# Design review: a minibinder against a Lentimicrobium DUF4174 protein

The surface covered on the target, a DUF4174 domain-containing protein from Lentimicrobium, was the edge of a β-sheet, the sheet face beside it, and some neighbouring loops and helices. An 81-residue minibinder paired its second strand with that edge and laid its first two helices against the face. All structures and binding outcomes described here were computed, and nothing was measured.

Target sequence: MKALVFVFLIIFYSGMNGIAQNRIQGWNTEKITSIQVELTSPDSETEIYIFNTKQDIDTIISFLKNIDFRELNGNSIDAEVQKNNWKCKIVFQGQRDQVYLYKKSGCVGKTSFLIDDNVIENFRIMVEELLSKAQ

Starting binder sequence: SDYVEIDVRLSERERARLFRLFQANNSREYMRLLASLRRRAEAASSSSSSSSSSSSSSDSQLYRIRYHRETEALIEAFAAA

Predicted structure:
């Protein structure tokens, strides 16, 4: 009977929240051995970053764990807002889900969310800081 | 121990393969692909202008790839093999 109660709680919880707001916080970060980041500028110039040190990986994951992924609430993301803005794709070794960051939205795996306008700019700044530090 | 960067022209197929090998954790083939891209970038930088015309297609674009210097040692090991 405990299995039926557990299944009921899972179904009820999923229906009430409708979000995996901190799905990244549940990731096993010890399995993540490398991160590949693709950043595309508004001018369509693309840079690819490969991070494989523990310090850089932990920094990137910590950033992603602090993003406030909010439910879309039926609203669509305005394509004009995303036009001519930064785009980011993040792929992991040791984690199947990918992360995408745009101006006002992001994806974790197959699920799309709203995010603050400053997230992708702050992510970009953090990436540039990682590259400039001699550690 | 700063990051190294290369500028290399990639087709969409090559870009997709880079990400696919990375996500599949196929380190041997991933590093071999990186080594080939590094050689391509080096060849392009030694040629001042025209070599891209023979390899250019409508779906290729210039990419800047940045990786830690420690990764360069691995790339060299796979390039030698």
């Amino acid at each position: 009977m405990k299995a039926l109660v557990f299944v009921f709680l899972i179904i009820f919880y999923s229906g009430m929240n409708g979000i995996a707001q901190n799905r990244i916080q549940g990731w096993n970060t010890e399995k993540i051995t490398s991160i590949q980041v693709e950043l595309t500028s508004p001018d369509s110039e693309t840079e690819i970053y490969i991070f494989n040190t523990k310090q850089d990986i932990d920094t990137i994951i910590s950033f992603l764990k602090n993003i406030d992924f909010r439910e879309l609430n039926g609203n669509s993301i305005d394509a004009e807002v995303q036009k001519n803005n930064w785009k980011c794709k993040i792929v992991f070794q040791g984690q199947r889900d990918q992360v995408y960051l745009y101006k006002k939205s992001g994806c974790v795996g197959k699920t799309s969310f709203l995010i603050d306008d400053n997230v992708i700019e702050n992510f970009r700044i953090m990436v540039e800081e990682l590259l400039s530090k001699a550690q | 121990s700063d990051y190294v960067e290369i500028d290399v022209r990639l087709s969409e197929r090559e870009r997709a393969r880079l990400f696919r090998l990375f996500q599949a954790n196929n380190s041997r083939e991933y590093m071999r692909l990186l080594a080939s891209l590094r050689r391509r970038a080096e060849a392009a930088s030694s040629s001042s202008s025209s070599s891209s015309s023979s390899s250019s297609s409508s779906d290729s674009q210039l990419y800047r790839i940045r990786y830690h210097r420690e990764t360069e040692a691995l790339i060299e090991a796979f390039a030698a093999a």

In the starting model, the backbone of binder R64 and R66 hydrogen-bonded to that of target T46, I48 and I50. The binder's first helix crossed target Q36, E38, K89 and V91, and its third helix reached target N52. Each mutant was compared with the incumbent, the best design up to that point, and only mutations that improved on it were carried forward.

## The second helix and the paired strand

Y30T likely disfavored complex formation. In the binder's second helix, Y30 had hydrogen-bonded to target Q36, a distance threonine is probably too short to span. T30 could not be placed reliably in the model, however, so its contacts were uncertain.

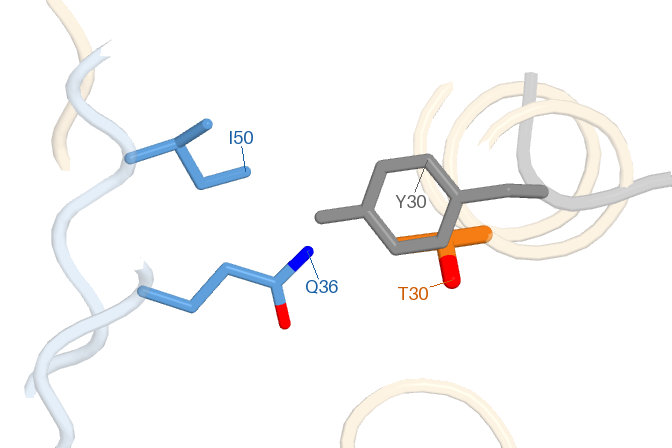
Y30T is shown near target Q36 and I50, with the old side chain gray, the new one orange and target residues blue. Only one of the repeated predictions is pictured each time, with dashes for its possible hydrogen bonds; the text follows the consensus of the predictions, so the two can differ.

The L62T mutant was predicted to bind the target about as well as the starting design. Leucine and threonine at this position in the binder's second strand each only grazed target T46, which suggested that there was little interfacial packing to lose.

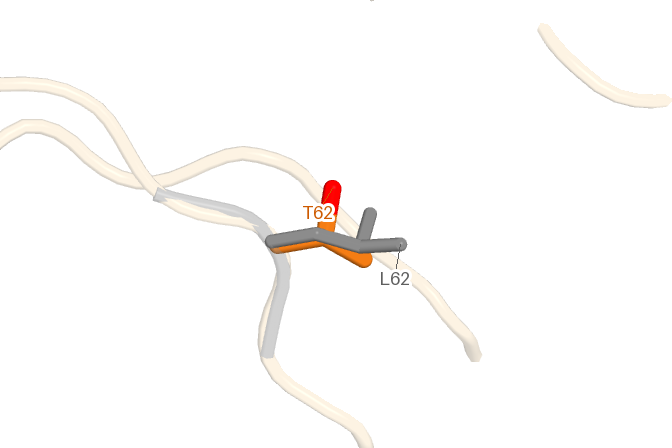
L62T is shown with no target residue near enough to draw.

With R64M, the modelled grip on the target was no tighter or looser than before. Methionine kept the backbone hydrogen bonds to target T46 and I48 and lay against target E47 as arginine had. The positive charge therefore seemed dispensable, even beside a glutamate.

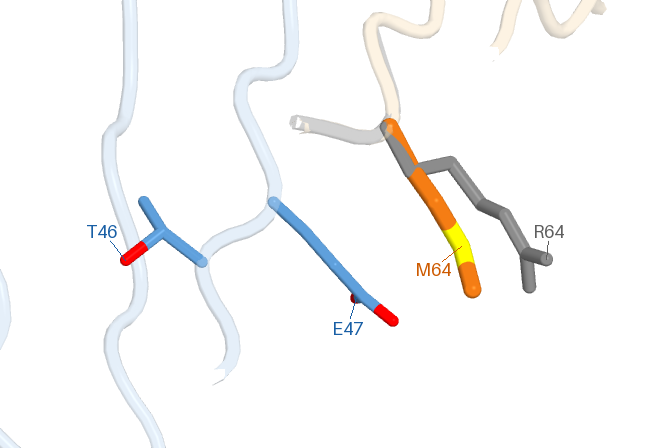
R64M is shown beside target T46 and E47.

## The strand and the binder's loops

H68N made the binder a better predicted partner for the target, and this mutant became the incumbent. In the loop after the binder's second strand, histidine had brushed target I50, N52 and T53, while asparagine brushed T53, D56 and L131. Binder Y30 gained packing against target Q36, but it had also done so in the neutral L62T and R64M mutants. A smaller polar residue may have suited the loop, though the contacts did not explain the gain.

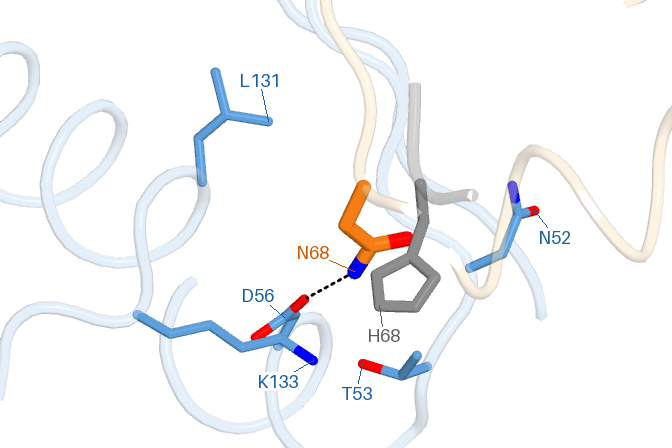
H68N is shown with target N52, T53, D56, L131 and K133.

For Y63S, the computed change in binding was a decrease. The tyrosine on the binder's paired strand had rested on target T46 and I48, whereas serine scarcely reached T46. The likely cost was the loss of a broad ring over the nonpolar parts of those side chains.

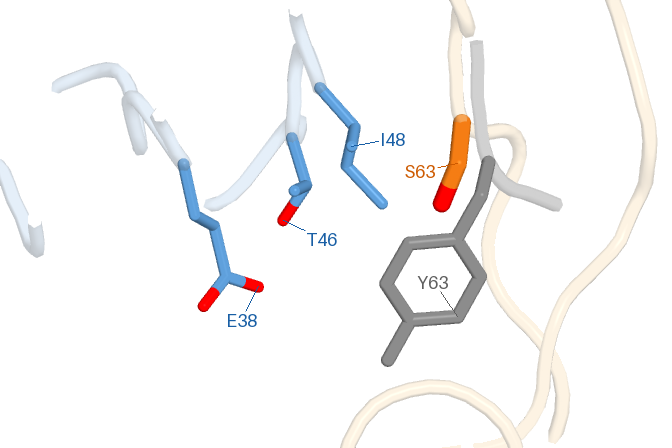
Y63S is shown with target E38, T46 and I48.

When it came to N25G/S45A, predicted binding stayed where it was. Binder position 25, in the loop after the first helix, made only glancing contact with target Q93 before and after. Position 45, in the second helix, had no lasting contact with the target as serine or alanine.

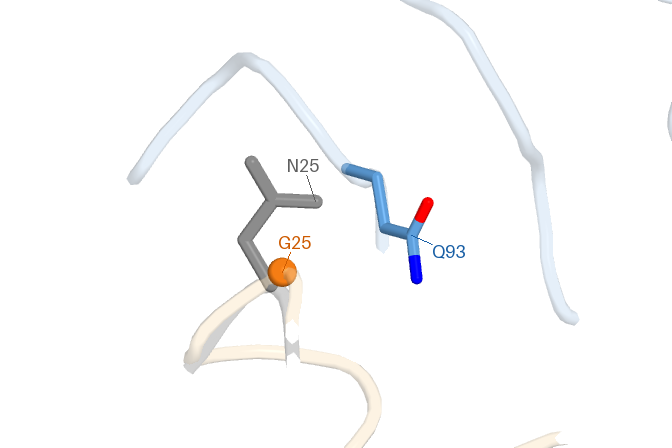
N25G is shown next to target Q93.

R64N likely worked against complex formation. The backbone pairing with target T46 and I48 survived, but the packing against E47 disappeared, and a new hydrogen bond from binder N68 to target N52 evidently did not compensate. Asparagine lacks the long aliphatic stretch of arginine or methionine and is a poor strand former, and either property could have accounted for the loss.

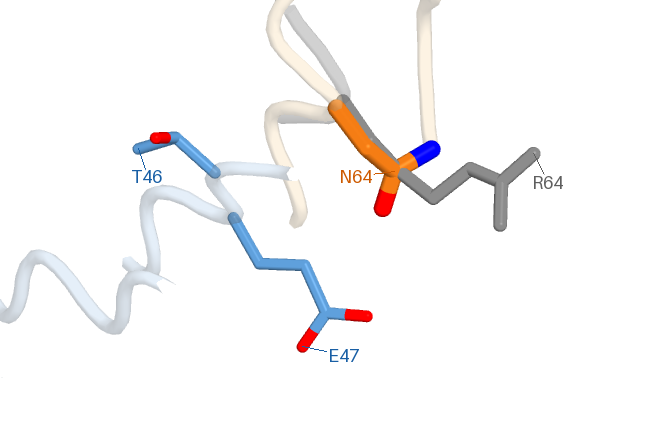
R64N is shown beside target T46 and E47.

The single mutant N25G was expected to bind about as well as the incumbent. Glycine skimmed target Q93 just as asparagine had. Together with the earlier double mutant, this implied that neither N25G nor S45A mattered much, and neither was kept.

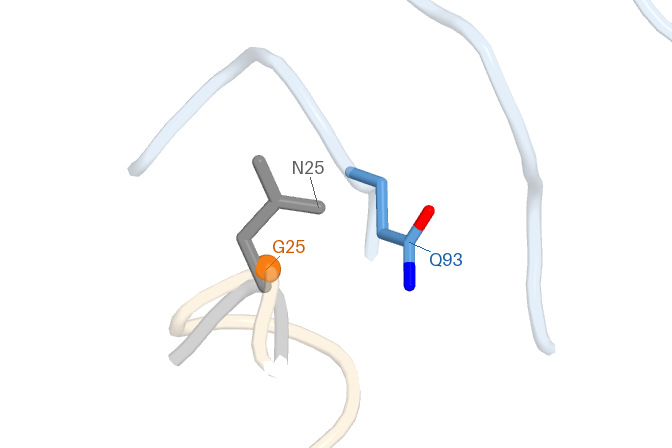
The lone N25G mutation is shown with target Q93.

## Along the sheet edge

The R64I mutant's predicted grip was tighter than before, and R64I joined H68N in the incumbent. Isoleucine preserved the backbone bonds to target T46 and I48 and the packing on E47. Elsewhere, binder Y3 and N68 picked up hydrogen bonds to target D56 and N52 respectively, while binder R66 lost its hydrogen bond to target Y49. Since methionine had also packed on E47 without benefit, the advantage plausibly came from isoleucine's β-branching, which favors a strand conformation.

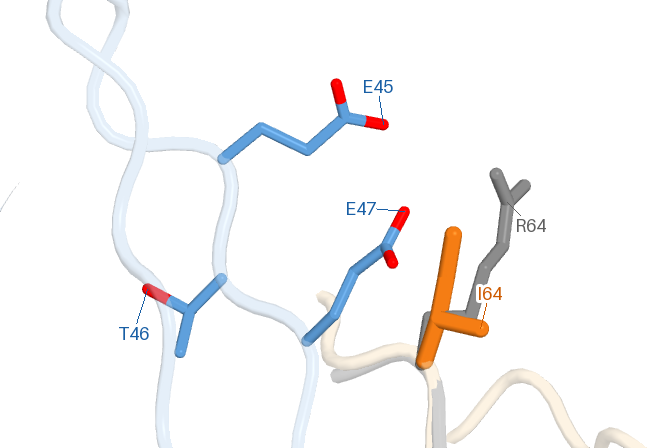
R64I is shown with target E45, T46 and E47.

Y63T made predicted binding far worse. Threonine still packed against target T46 and I48, although neighbouring binder I64 lost its packing on target E47. These contacts alone hardly explained so large a drop. With serine also unfavorable, position 63 appeared to need the bulk of a ring, which a strand-forming residue alone did not supply.

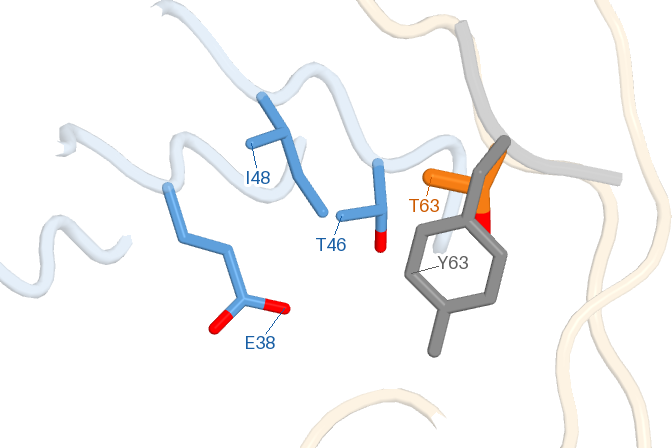
Y63T is shown with target E38, T46 and I48.

For S57A/Q61R, computed binding increased, and both mutations entered the incumbent. Binder loop position 57 made no persistent target contact in either form. At position 61 in the paired strand, arginine just reached target S44, where glutamine had made no steady contact, and binder L18 settled against target I48. A small shift in how the binder sat may have helped, but neither mutation was tested alone, so neither could be credited.

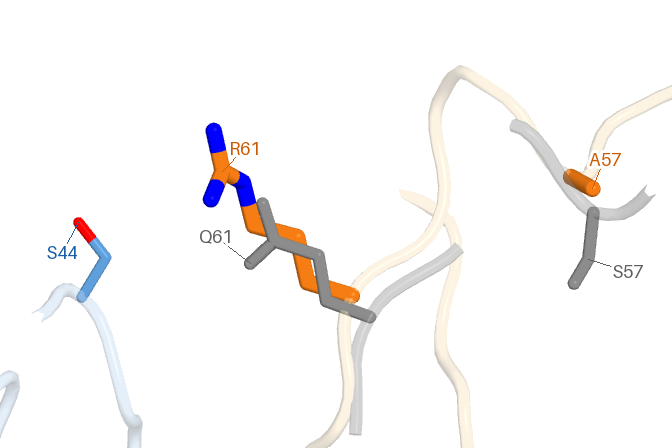
S57A/Q61R is shown with target S44.

With R66Y, modelled binding held level, and the incumbent kept its arginine. R66 had formed a salt bridge with target E47 and lain against Y49. Tyrosine gave up the salt bridge but packed on target E47, Y49 and L131, with the backbone bonds to I48 and I50 intact. Broader packing seemed to offset the lost charge pair.

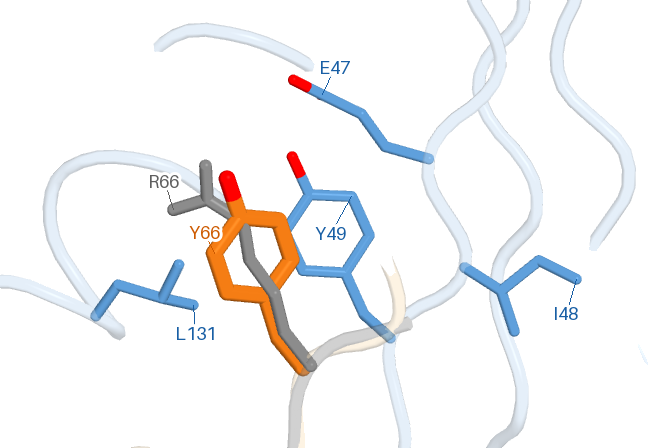
R66Y is shown with target E47, I48, Y49 and L131.

## The sheet face and the end of the paired strand

F22S likely disfavored formation of the complex. From the binder's first helix, F22 had covered target S34, I35, Q36, V91, F92 and Q93. Serine kept a backbone hydrogen bond with Q93 but packed only on Q36, and binder Y3 and L18 also lost contacts. New hydrogen bonds from binder A24 and S27 to target Q93 apparently could not replace the surface buried by the ring.

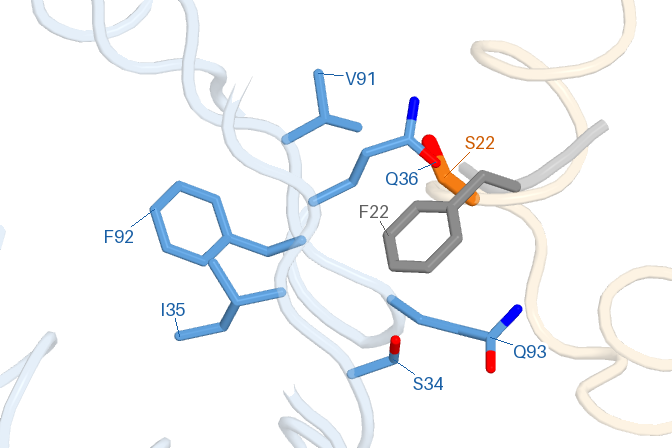
F22S is shown with target S34, I35, Q36, V91, F92 and Q93.

The N68Q mutant was predicted to bind far worse. Binder N68 had hydrogen-bonded to target N52, whereas glutamine, longer by a methylene, bonded to D56 instead. Both histidine and glutamine thus fared worse than asparagine, pointing to a preference for a short side chain in this loop, though the change of partner did not by itself explain the size of the loss.

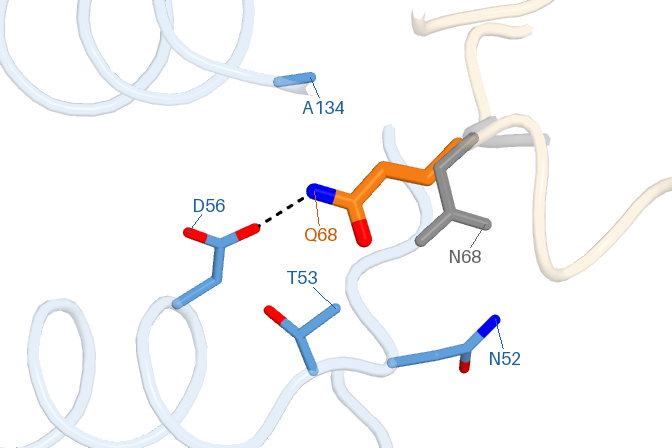
N68Q is shown with target N52, T53, D56 and A134.

With R66L, the modelled grip was far looser than before. Leucine retained the backbone pairing and the contact with target Y49, but the salt bridge to E47 was gone, and binder I65 no longer packed on target I48. Unlike tyrosine, leucine added no packing on E47 or L131, so it probably offered nothing in exchange for the charge pair.

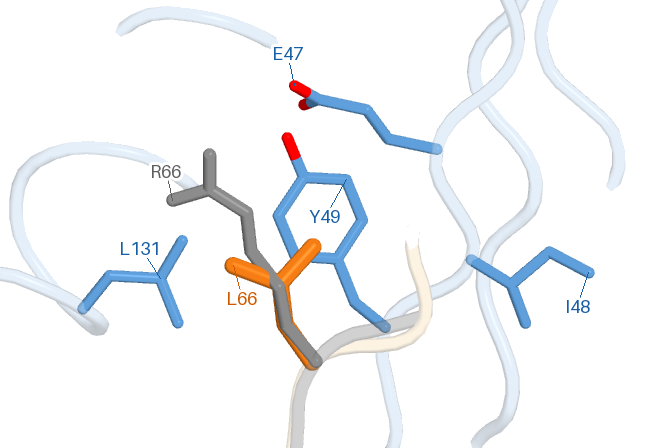
R66L is shown with target E47, I48, Y49 and L131.

F19Y weakened predicted binding. F19, in the binder's first helix, had sat on target Q36, E38, K89 and V91. Tyrosine added a hydrogen bond to E38 but lost the packing on Q36, while binder Y3 lost contacts with target F51 and D56, and binder L18 with target I48. Accommodating the hydroxyl may have displaced the helix at a cost greater than the new bond repaid.

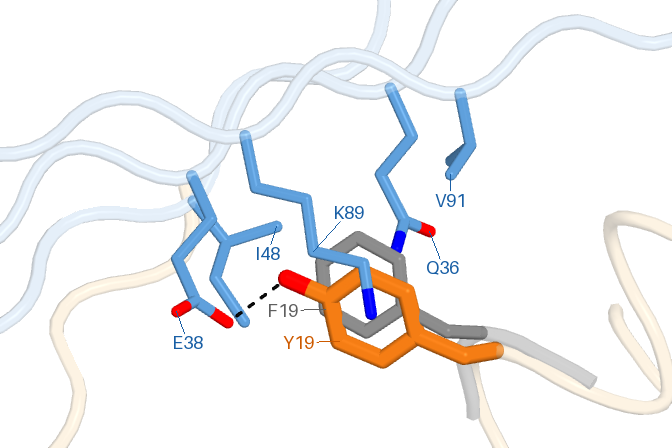
F19Y is shown with target Q36, E38, I48, K89 and V91.

For F22L/E70R, the computed change in binding was a large decrease. Leucine still lay against target Q36, V91, F92 and Q93, but lost S34, I35 and the backbone hydrogen bond to Q93. In the binder's third helix, E70 had grazed target N52, and arginine grazed N52 and T53. Reduced coverage at position 22 would be consistent with F22S, but its effect could not be separated from the charge reversal at position 70.

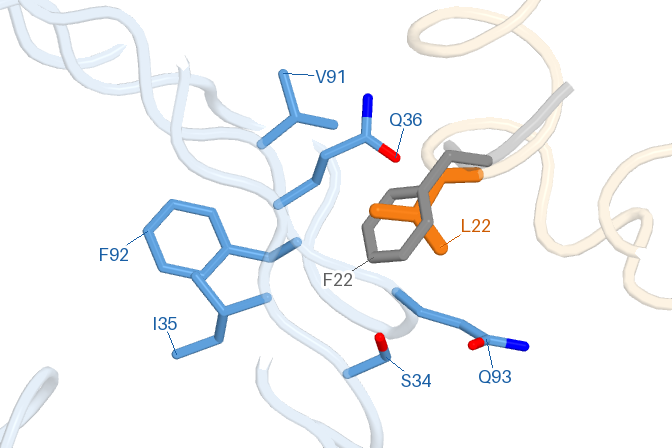
F22L is shown with target S34, I35, Q36, V91, F92 and Q93.

## The whole interface

The best design overall was S57A/Q61R/R64I/H68N. It was predicted to bind far better than the starting design, and its interface was modelled with confidence.

Final binder sequence: SDYVEIDVRLSERERARLFRLFQANNSREYMRLLASLRRRAEAASSSSSSSSSSSSASDSRLYIIRYNRETEALIEAFAAA

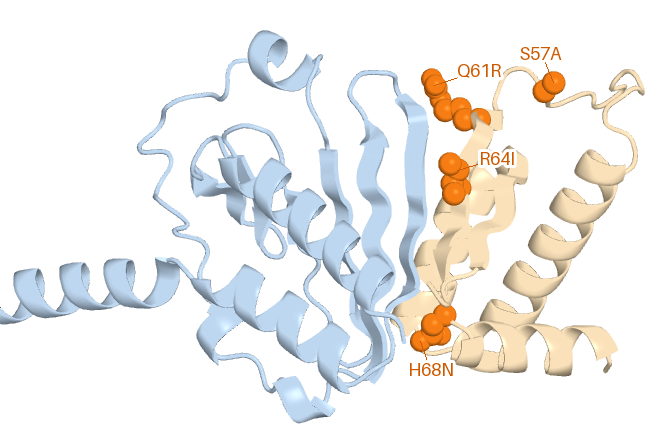
The whole final complex is shown with the target pale blue, the binder pale orange and side chains that differ from the start as orange spheres.

Along the sheet edge, the predictions favored a binder strand paired with target T46, I48 and I50, with side chains that reinforced the pairing. That meant a large ring at binder 63 over target T46 and I48, and a nonpolar, β-branched residue at 64 against E47. Binder 66 did best with arginine to pair with target E47, or tyrosine to pack across E47, Y49 and L131. The short amide of asparagine was preferred at binder 68 near target N52, and A57 and R61 were supported only as a pair.

On the sheet face, the predictions favored keeping aromatic residues: phenylalanine at binder 19 and 22 over the patch around target Q36 and V91, and tyrosine at 30 reaching Q36. They were indifferent to the mutations tried at binder 25, 45 and 62. They argued against small polar residues at 22, 30 or 63, a ring hydroxyl at 19, asparagine at 64, leucine at 66 and a longer amide at 68.